The target is a YecH family protein from Photobacterium sanguinicancri.

Target sequence: MTESVHAHNVLNMLLEDGADFTLASLRQAVVTQFGDDVRFYTCSQQGLTFDALLAFLLDRRKVIQDGDKITANRDRMCSH

Starting antibody Fv, with VH and VL each numbered sequentially: VH: EVQLVQSGAEVKKPGESLKISCQAFGYTSTNSAIEWIRQMPGQGLEWIGLIYPGDSGTNYNENFKGQATLSADKSSSTAYLQWSSLKASDTAMYFCARLVVSYRRKTYEKYWGQGTMVTVSS VL: DVVMTQTPLSLPVTPGEPASISCTSGQSLVNSNGNTFLHWYLQKPGQSPKLLIYKVSNRASGVPDRFSGSGSGTDFTLKISRVEAEDVGVYFCSQRLKTLSTFGQGTKLEIK

Modelled complex:
Amino acid sequence: MTESVHAHNVLNMLLEDGADFTLASLRQAVVTQFGDDVRFYTCSQQGLTFDALLAFLLDRRKVIQDGDKITANRDRMCSH
Amino acid sequence: EVQLVQSGAEVKKPGESLKISCQAFGYTSTNSAIEWIRQMPGQGLEWIGLIYPGDSGTNYNENFKGQATLSADKSSSTAYLQWSSLKASDTAMYFCARLVVSYRRKTYEKYWGQGTMVTVSS
Amino acid sequence: DVVMTQTPLSLPVTPGEPASISCTSGQSLVNSNGNTFLHWYLQKPGQSPKLLIYKVSNRASGVPDRFSGSGSGTDFTLKISRVEAEDVGVYFCSQRLKTLSTFGQGTKLEIK
């Protein structure tokens, strides 16, 4: 089984003090930390690419995109 | 096996604009950002910004917003740096670079172009 | 911007002797996932910079094991156990805690 990274690692980056991400800068930070071939998992999903993970998090409103800025939605964070 | 080839050296006058290119070669290198860094004579390295060719997303060093513009042409695997209204203090070697990281292969590689010397003299 | 400070700025070394370069950052380079984003580059004369050490202590591909990195938080060290003539050049530390990279001033290593 290929190792995968829990989606919370991306949320942690967005929750950092002073986080100021666009899609481009977030993708680069993810690549820098985890690589461009990384896969992510959540409680209900496995094998997600970064783009698929981001789409999932936006759909569940755990992440908000406002213009070119991407931020975590602190009101929807789960403790799973 | 990734290679970045930059356009040739340029001599400019203050107030002129610049457009330099960075063409990527090698195995399918389109999924990571192209970054631009400059090195001024006798000074260290300054990060200018990055462009993600897939969606043309950019991120700029705030110090260079309004001066630097990044673009990319996916069909030719080429990124461009444009610089408006050059000053003598913009004399520098301009590098493009690409970080390639693989989780599965446990590899972390940074590829740099050969540099483009830009001289701005009055 | 995270300020990176290197010492020394000039480092003359006799071949075969060890060398050590310090780098300090204006803030911690550790992110919430426990990664430390401190890197070292070598720029040999007339060449582009090349990655030497990534994430504090990991040698890039093809880098001899006489190069080692260490440190934590804000204080970092690059060591060369035995300097060779091919090691001459300018060494930069760099941070990329976020997307913006910043670099130390450079340390010029020379054979004396």

All structures and binding outcomes here are predictions, with no experimental measurements behind them.

The first mutant, VH D55→N + VH S102→W + VH Y108→F + VL F37→L, has weaker predicted binding than the starting design, which remains the parent sequence. In the parent, VH D55 forms a salt bridge with target R27, VH S102 hydrogen-bonds to target D37 and VL F37 rests on target Q33. Asparagine lacks the charge for that bridge, but the mutant cannot be placed reliably, so the cause is uncertain.

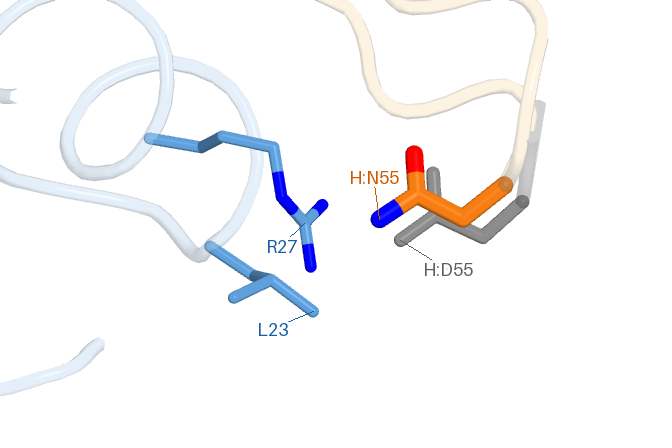
VH D55→N is overlaid on the parent pose near target L23 and R27, with the old side chain gray, the new one orange and target residues blue. Dashes in these pictures mark polar contacts in a single prediction; the text goes by what most predictions agree on, which may be fewer bonds.

The calculation disfavors VH N59→H + VH L99→Y + VH Y103→H. The original side chains lie against target S25, T32 and F34, respectively. No dependable pose emerges, although the smaller, more polar histidine may be a poorer partner for target F34.

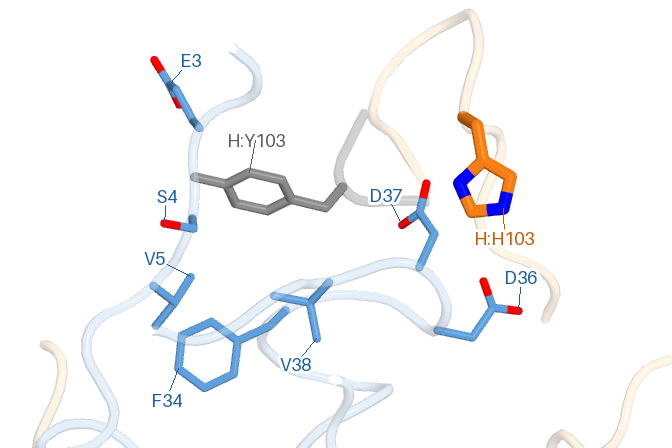
VH Y103→H is overlaid on the parent pose near target E3, V5, F34 and D37.

With VH V101→L + VH R104→H + VL S32→R, predicted binding is weaker. In the parent, VH V101 sits against target G35, VH R104 against target T2 and D37, and VL S32 hydrogen-bonds to target N12 and E16. Enlarging the valine and serine could crowd these sites, but no trustworthy model confirms this.

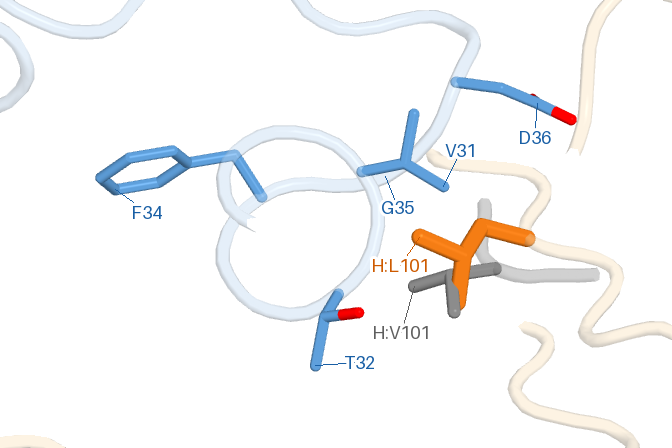
VH V101→L is overlaid on the parent pose near target V31, G35 and D36.

VH Y108→F + VL N33→K + VL N35→Y + VL K98→P is favored by the calculation and becomes the parent sequence. In CDR-L1, VL K33 gives up the asparagine's hydrogen bonds to target N9 and N12 and lies against target Q33, which VL Y35 also contacts. VL P98 loses the lysine's salt bridge to target E16, and neither it nor VH F108 touches the target consistently. Elsewhere, VH N59 gains a hydrogen bond to target Q28 and VH R105 a salt bridge to target D37. The benefit may come from a resettling of the interface, since the mutated residues' own contacts do not explain it.

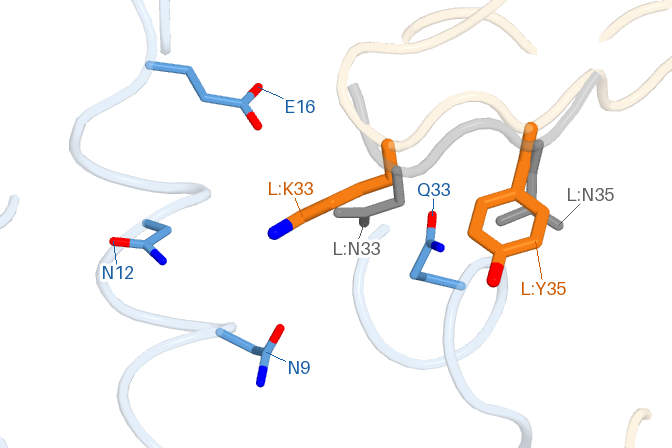
VL N33→K + VL N35→Y is shown near target N9, N12, E16 and Q33, with the old binder overlaid on the new pose.

Predicted binding of VH G57→M + VH V100→Y + VH S102→K + VH R104→I is much weaker than that of the new parent. Two of the replaced residues engage target D37, VH S102 by a hydrogen bond and VH R104 by a salt bridge. Disturbing both is a plausible cost, though the mutant's placement is unresolved.

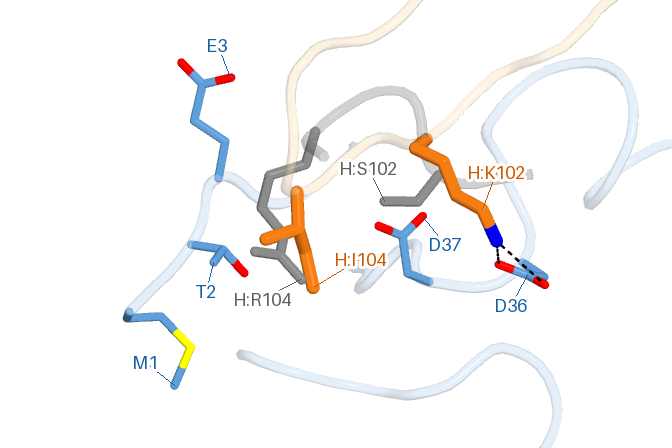
VH R104→I + VH S102→K is shown with target M1, T2, E3, D36 and D37.

VH Y52→S + VH V100→L + VH V101→Q is strongly disfavored by the calculation. The parent's VH Y52, in CDR-H2, covers target A24, R27 and Q28, while VH V101 pairs backbone to backbone with target D36. Serine is probably too small to replace the ring, but there is no reliable complex to inspect.

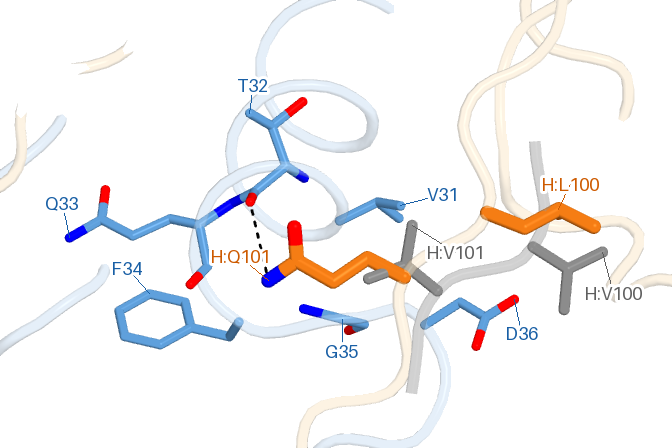
VH V101→Q + VH V100→L is shown beside target V31 through D36.

For VH Y52→P + VH G57→Y + VL K33→I, predicted binding is far weaker. This mutant also removes the ring at VH 52, while adding bulk near target A24 and replacing the lysine that meets target Q33. Proline might distort CDR-H2 as well, although no credible pose is available.

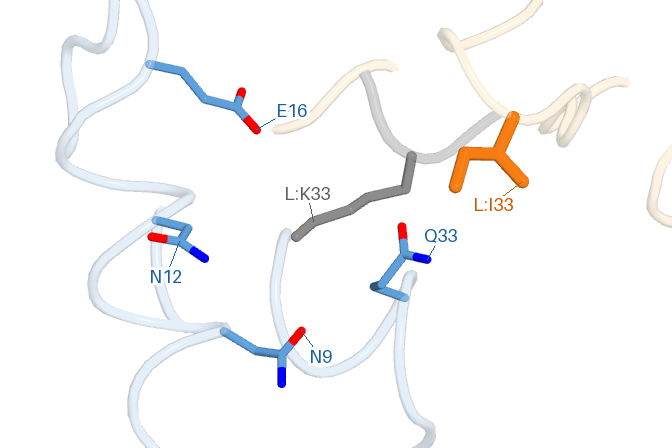
VL K33→I is overlaid on the parent pose near target N9, N12, E16 and Q33.

VH S32→R + VH G57→A + VL T99→D gives much weaker predicted binding. The two original VH residues only graze the target, whereas VL T99 lies against target S25 and Q28. A charged side chain may be costly to bury there, but the mutant's contacts cannot be established.

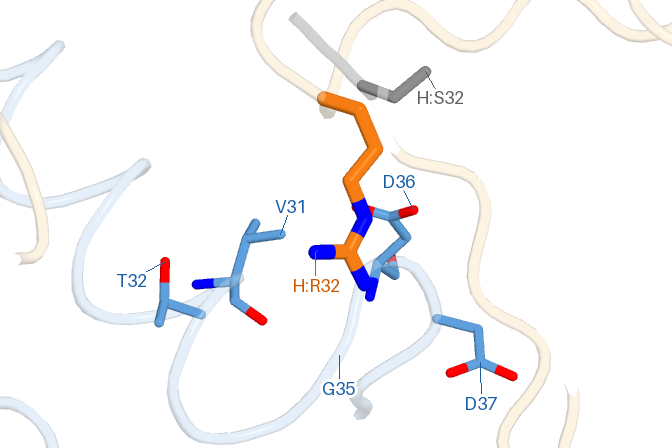
VH S32→R is overlaid on the parent pose near target V31, T32, G35, D36 and D37.

With VH A33→V + VH G57→L + VL R96→L, predicted binding is stronger, and all three mutations are carried forward. Where glycine scarcely reached target A24, VH L57 packs against both target L23 and A24. In CDR-L3, VL L96 turns a glancing contact with target Q28 into a firmer one, while VH V33 makes no consistent contact. VH F108 now meets target T32, although VH Y52 and N59 each lose a contact with target Q28. Added nonpolar packing is a reasonable explanation, but neither leucine is tested alone.

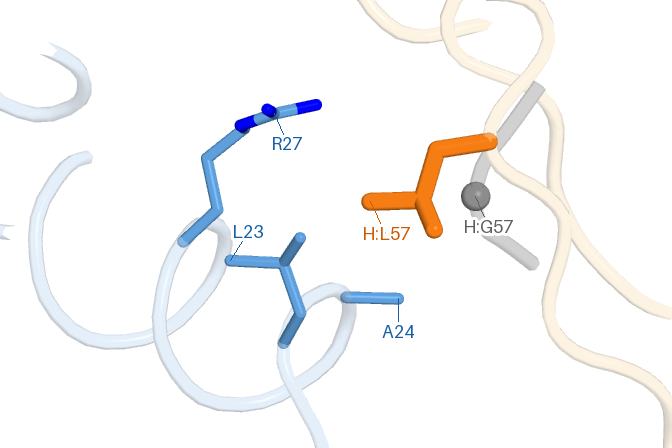
VH G57→L is shown with target L23, A24 and R27.

VH Y52→A + VH S102→K + VH Y103→L is disfavored by the calculation. VH A52 only brushes target R27, and VH K102 loses the serine's hydrogen bond to target D37. VH L103 keeps only target F34, where tyrosine engaged target T32 through G35. New contacts from VH N31 and V33 to target R27 apparently do not compensate.

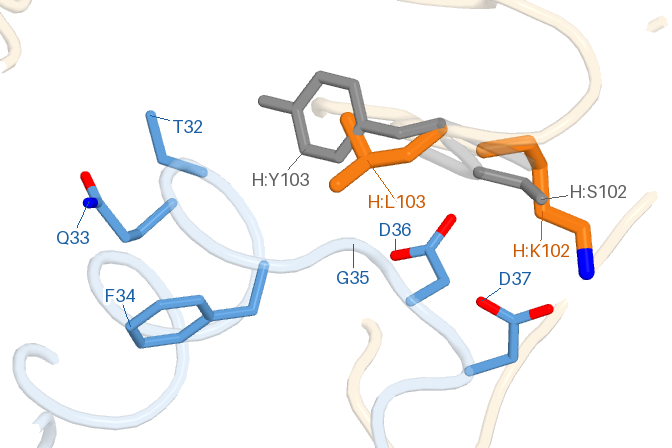
VH Y103→L + VH S102→K is shown beside target T32 through D37.

VH Y52→F + VH V101→T + VL T99→S strengthens predicted binding and becomes the parent sequence. VH F52 trades a hydrogen bond to the target Q28 backbone for packing against that residue, and still covers target R27. VH T101 keeps valine's branched shape and its contacts with target G35 and D36, while its hydroxyl bonds to the backbone of target V31 and D36. VL S99 has only slight contact with target D20, where threonine packed. VH Y103 also shifts toward target E3 and V5. The threonine's added bonds may help, but their contribution is not isolated.

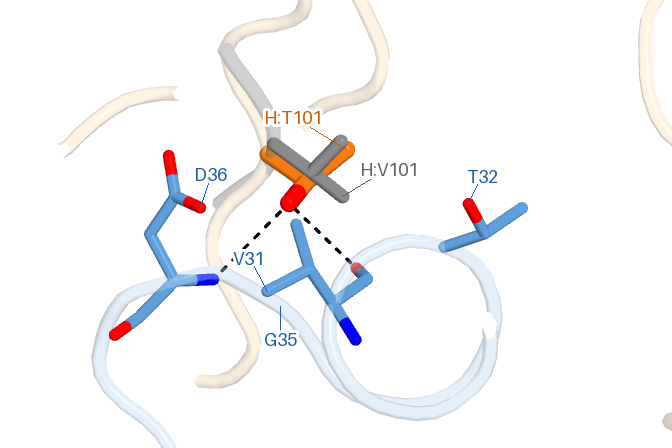
VH V101→T is shown with target V31, T32, G35 and D36.

For VH F52→Y + VH F108→Y + VL L96→H, predicted binding is much weaker. Each mutation adds polarity to a nonpolar side chain, and together the parent residues cover target R27, Q28 and T32. This helix face may prefer nonpolar partners, an inference made without a reliable mutant pose.

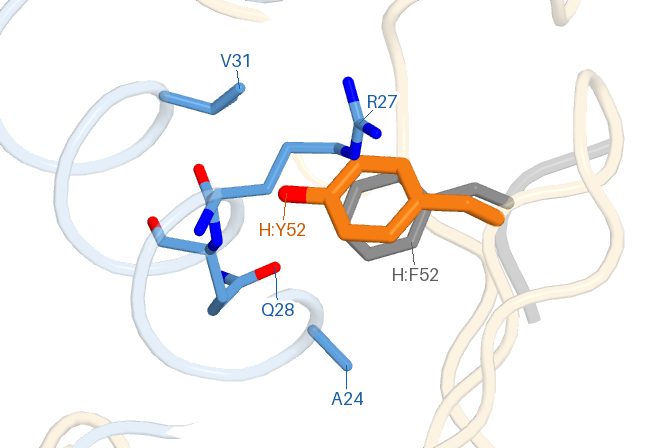
VH F52→Y is shown with target A24, R27, Q28 and V31.

VH Y103→T + VH F108→L + VL F37→H is heavily disfavored by the calculation. VH T103 holds target F34 but no longer reaches target E3 or V5, and VH L108 loses target T32. VL H37 gains a hydrogen bond to target Q33 but gives up packing on target A29 and Q33. The large aromatic rings seem to supply coverage that these replacements cannot.

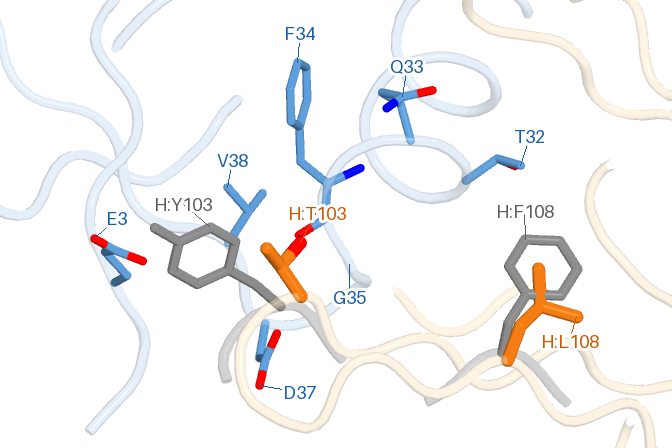
VH Y103→T + VH F108→L is shown near target E3, T32, F34 and D37.

The reversions VH F52→Y + VH T101→V + VL P98→K make predicted binding far weaker. VH Y52 again hydrogen-bonds to target Q28 instead of packing against it, and VH V101 lacks the threonine's side-chain bonds. In this parent, VL P98 rests on target D20 and F21 and bonds through its backbone to target S25, whereas lysine bonds only to the target G18 backbone. The result supports the three parent residues as a group.

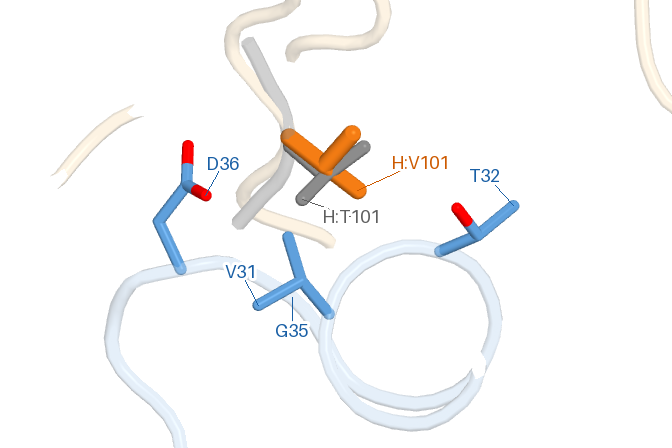
VH T101→V is shown with target V31, T32, G35 and D36.

With VH Y103→M + VH R104→N + VL P98→D, predicted binding is weaker. VH M103 retains only target F34, and VL D98 loses the proline's packing while bringing a like charge near target D20. VH N104 gains contacts with target T2 and E3, apparently too little to offset these losses.

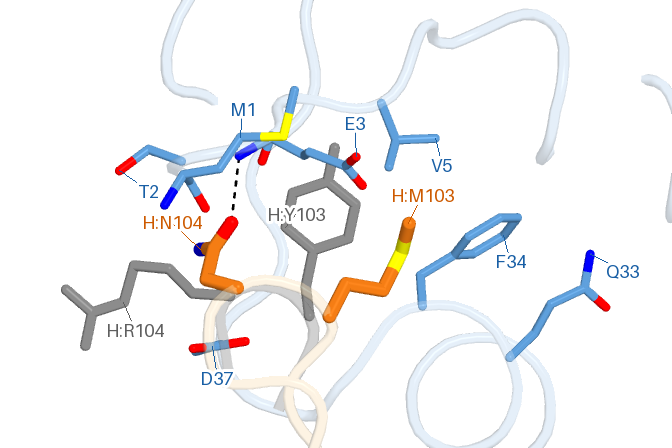
VH Y103→M + VH R104→N is shown near target T2, E3, V5, F34 and D37.

The best design is the parent sequence established by VH Y52→F + VH V101→T + VL T99→S, which also carries the two earlier accepted sets of mutations. Its predicted binding is much stronger than that of the starting design, and its interface is modelled with moderate confidence.

Final sequence: VH: EVQLVQSGAEVKKPGESLKISCQAFGYTSTNSVIEWIRQMPGQGLEWIGLIFPGDSLTNYNENFKGQATLSADKSSSTAYLQWSSLKASDTAMYFCARLVTSYRRKTFEKYWGQGTMVTVSS VL: DVVMTQTPLSLPVTPGEPASISCTSGQSLVNSKGYTFLHWYLQKPGQSPKLLIYKVSNRASGVPDRFSGSGSGTDFTLKISRVEAEDVGVYFCSQLLPSLSTFGQGTKLEIK

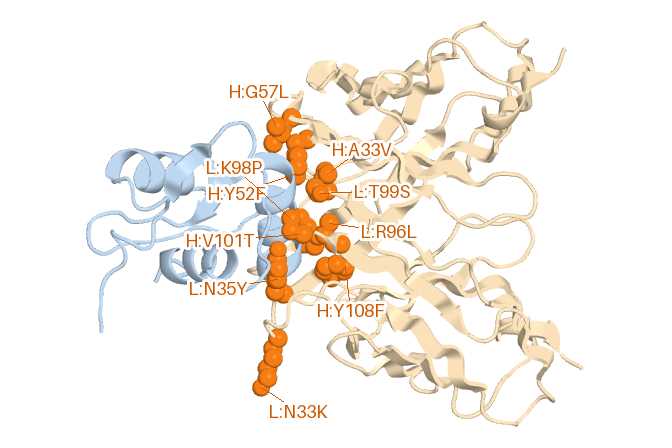
The final complex is shown with the target pale blue, the binder pale orange and side chains that differ from the start as orange spheres.

Against this target, the predictions favor nonpolar and aromatic coverage of the helix spanning target L23 to F34. VH L57 meets target L23 and A24, VH F52 covers target R27 and Q28, and VH L50 and VL L96 also meet target Q28. VH L99, VH F108 and VL F37 gather around target T32. Beyond that helix, VL P98 rests on target D20 and F21, and VL Y35 on target M13.

The favored polar contacts are an acid at VH 55 for target R27, a threonine at VH 101 for the backbone of target V31 and D36, and a serine at VH 102 for target D37. Beside them, a large aromatic at VH 103 spans target E3, V5 and F34. The calculation disfavors combinations that replace the rings at VH 52, VH 103 or VL 37 with smaller or nonaromatic residues, add polarity over the helix, enlarge VH 101 or 102, or put a charge in place of VL P98. Because every mutant carries several mutations, these preferences are firmer for the combinations than for any single position.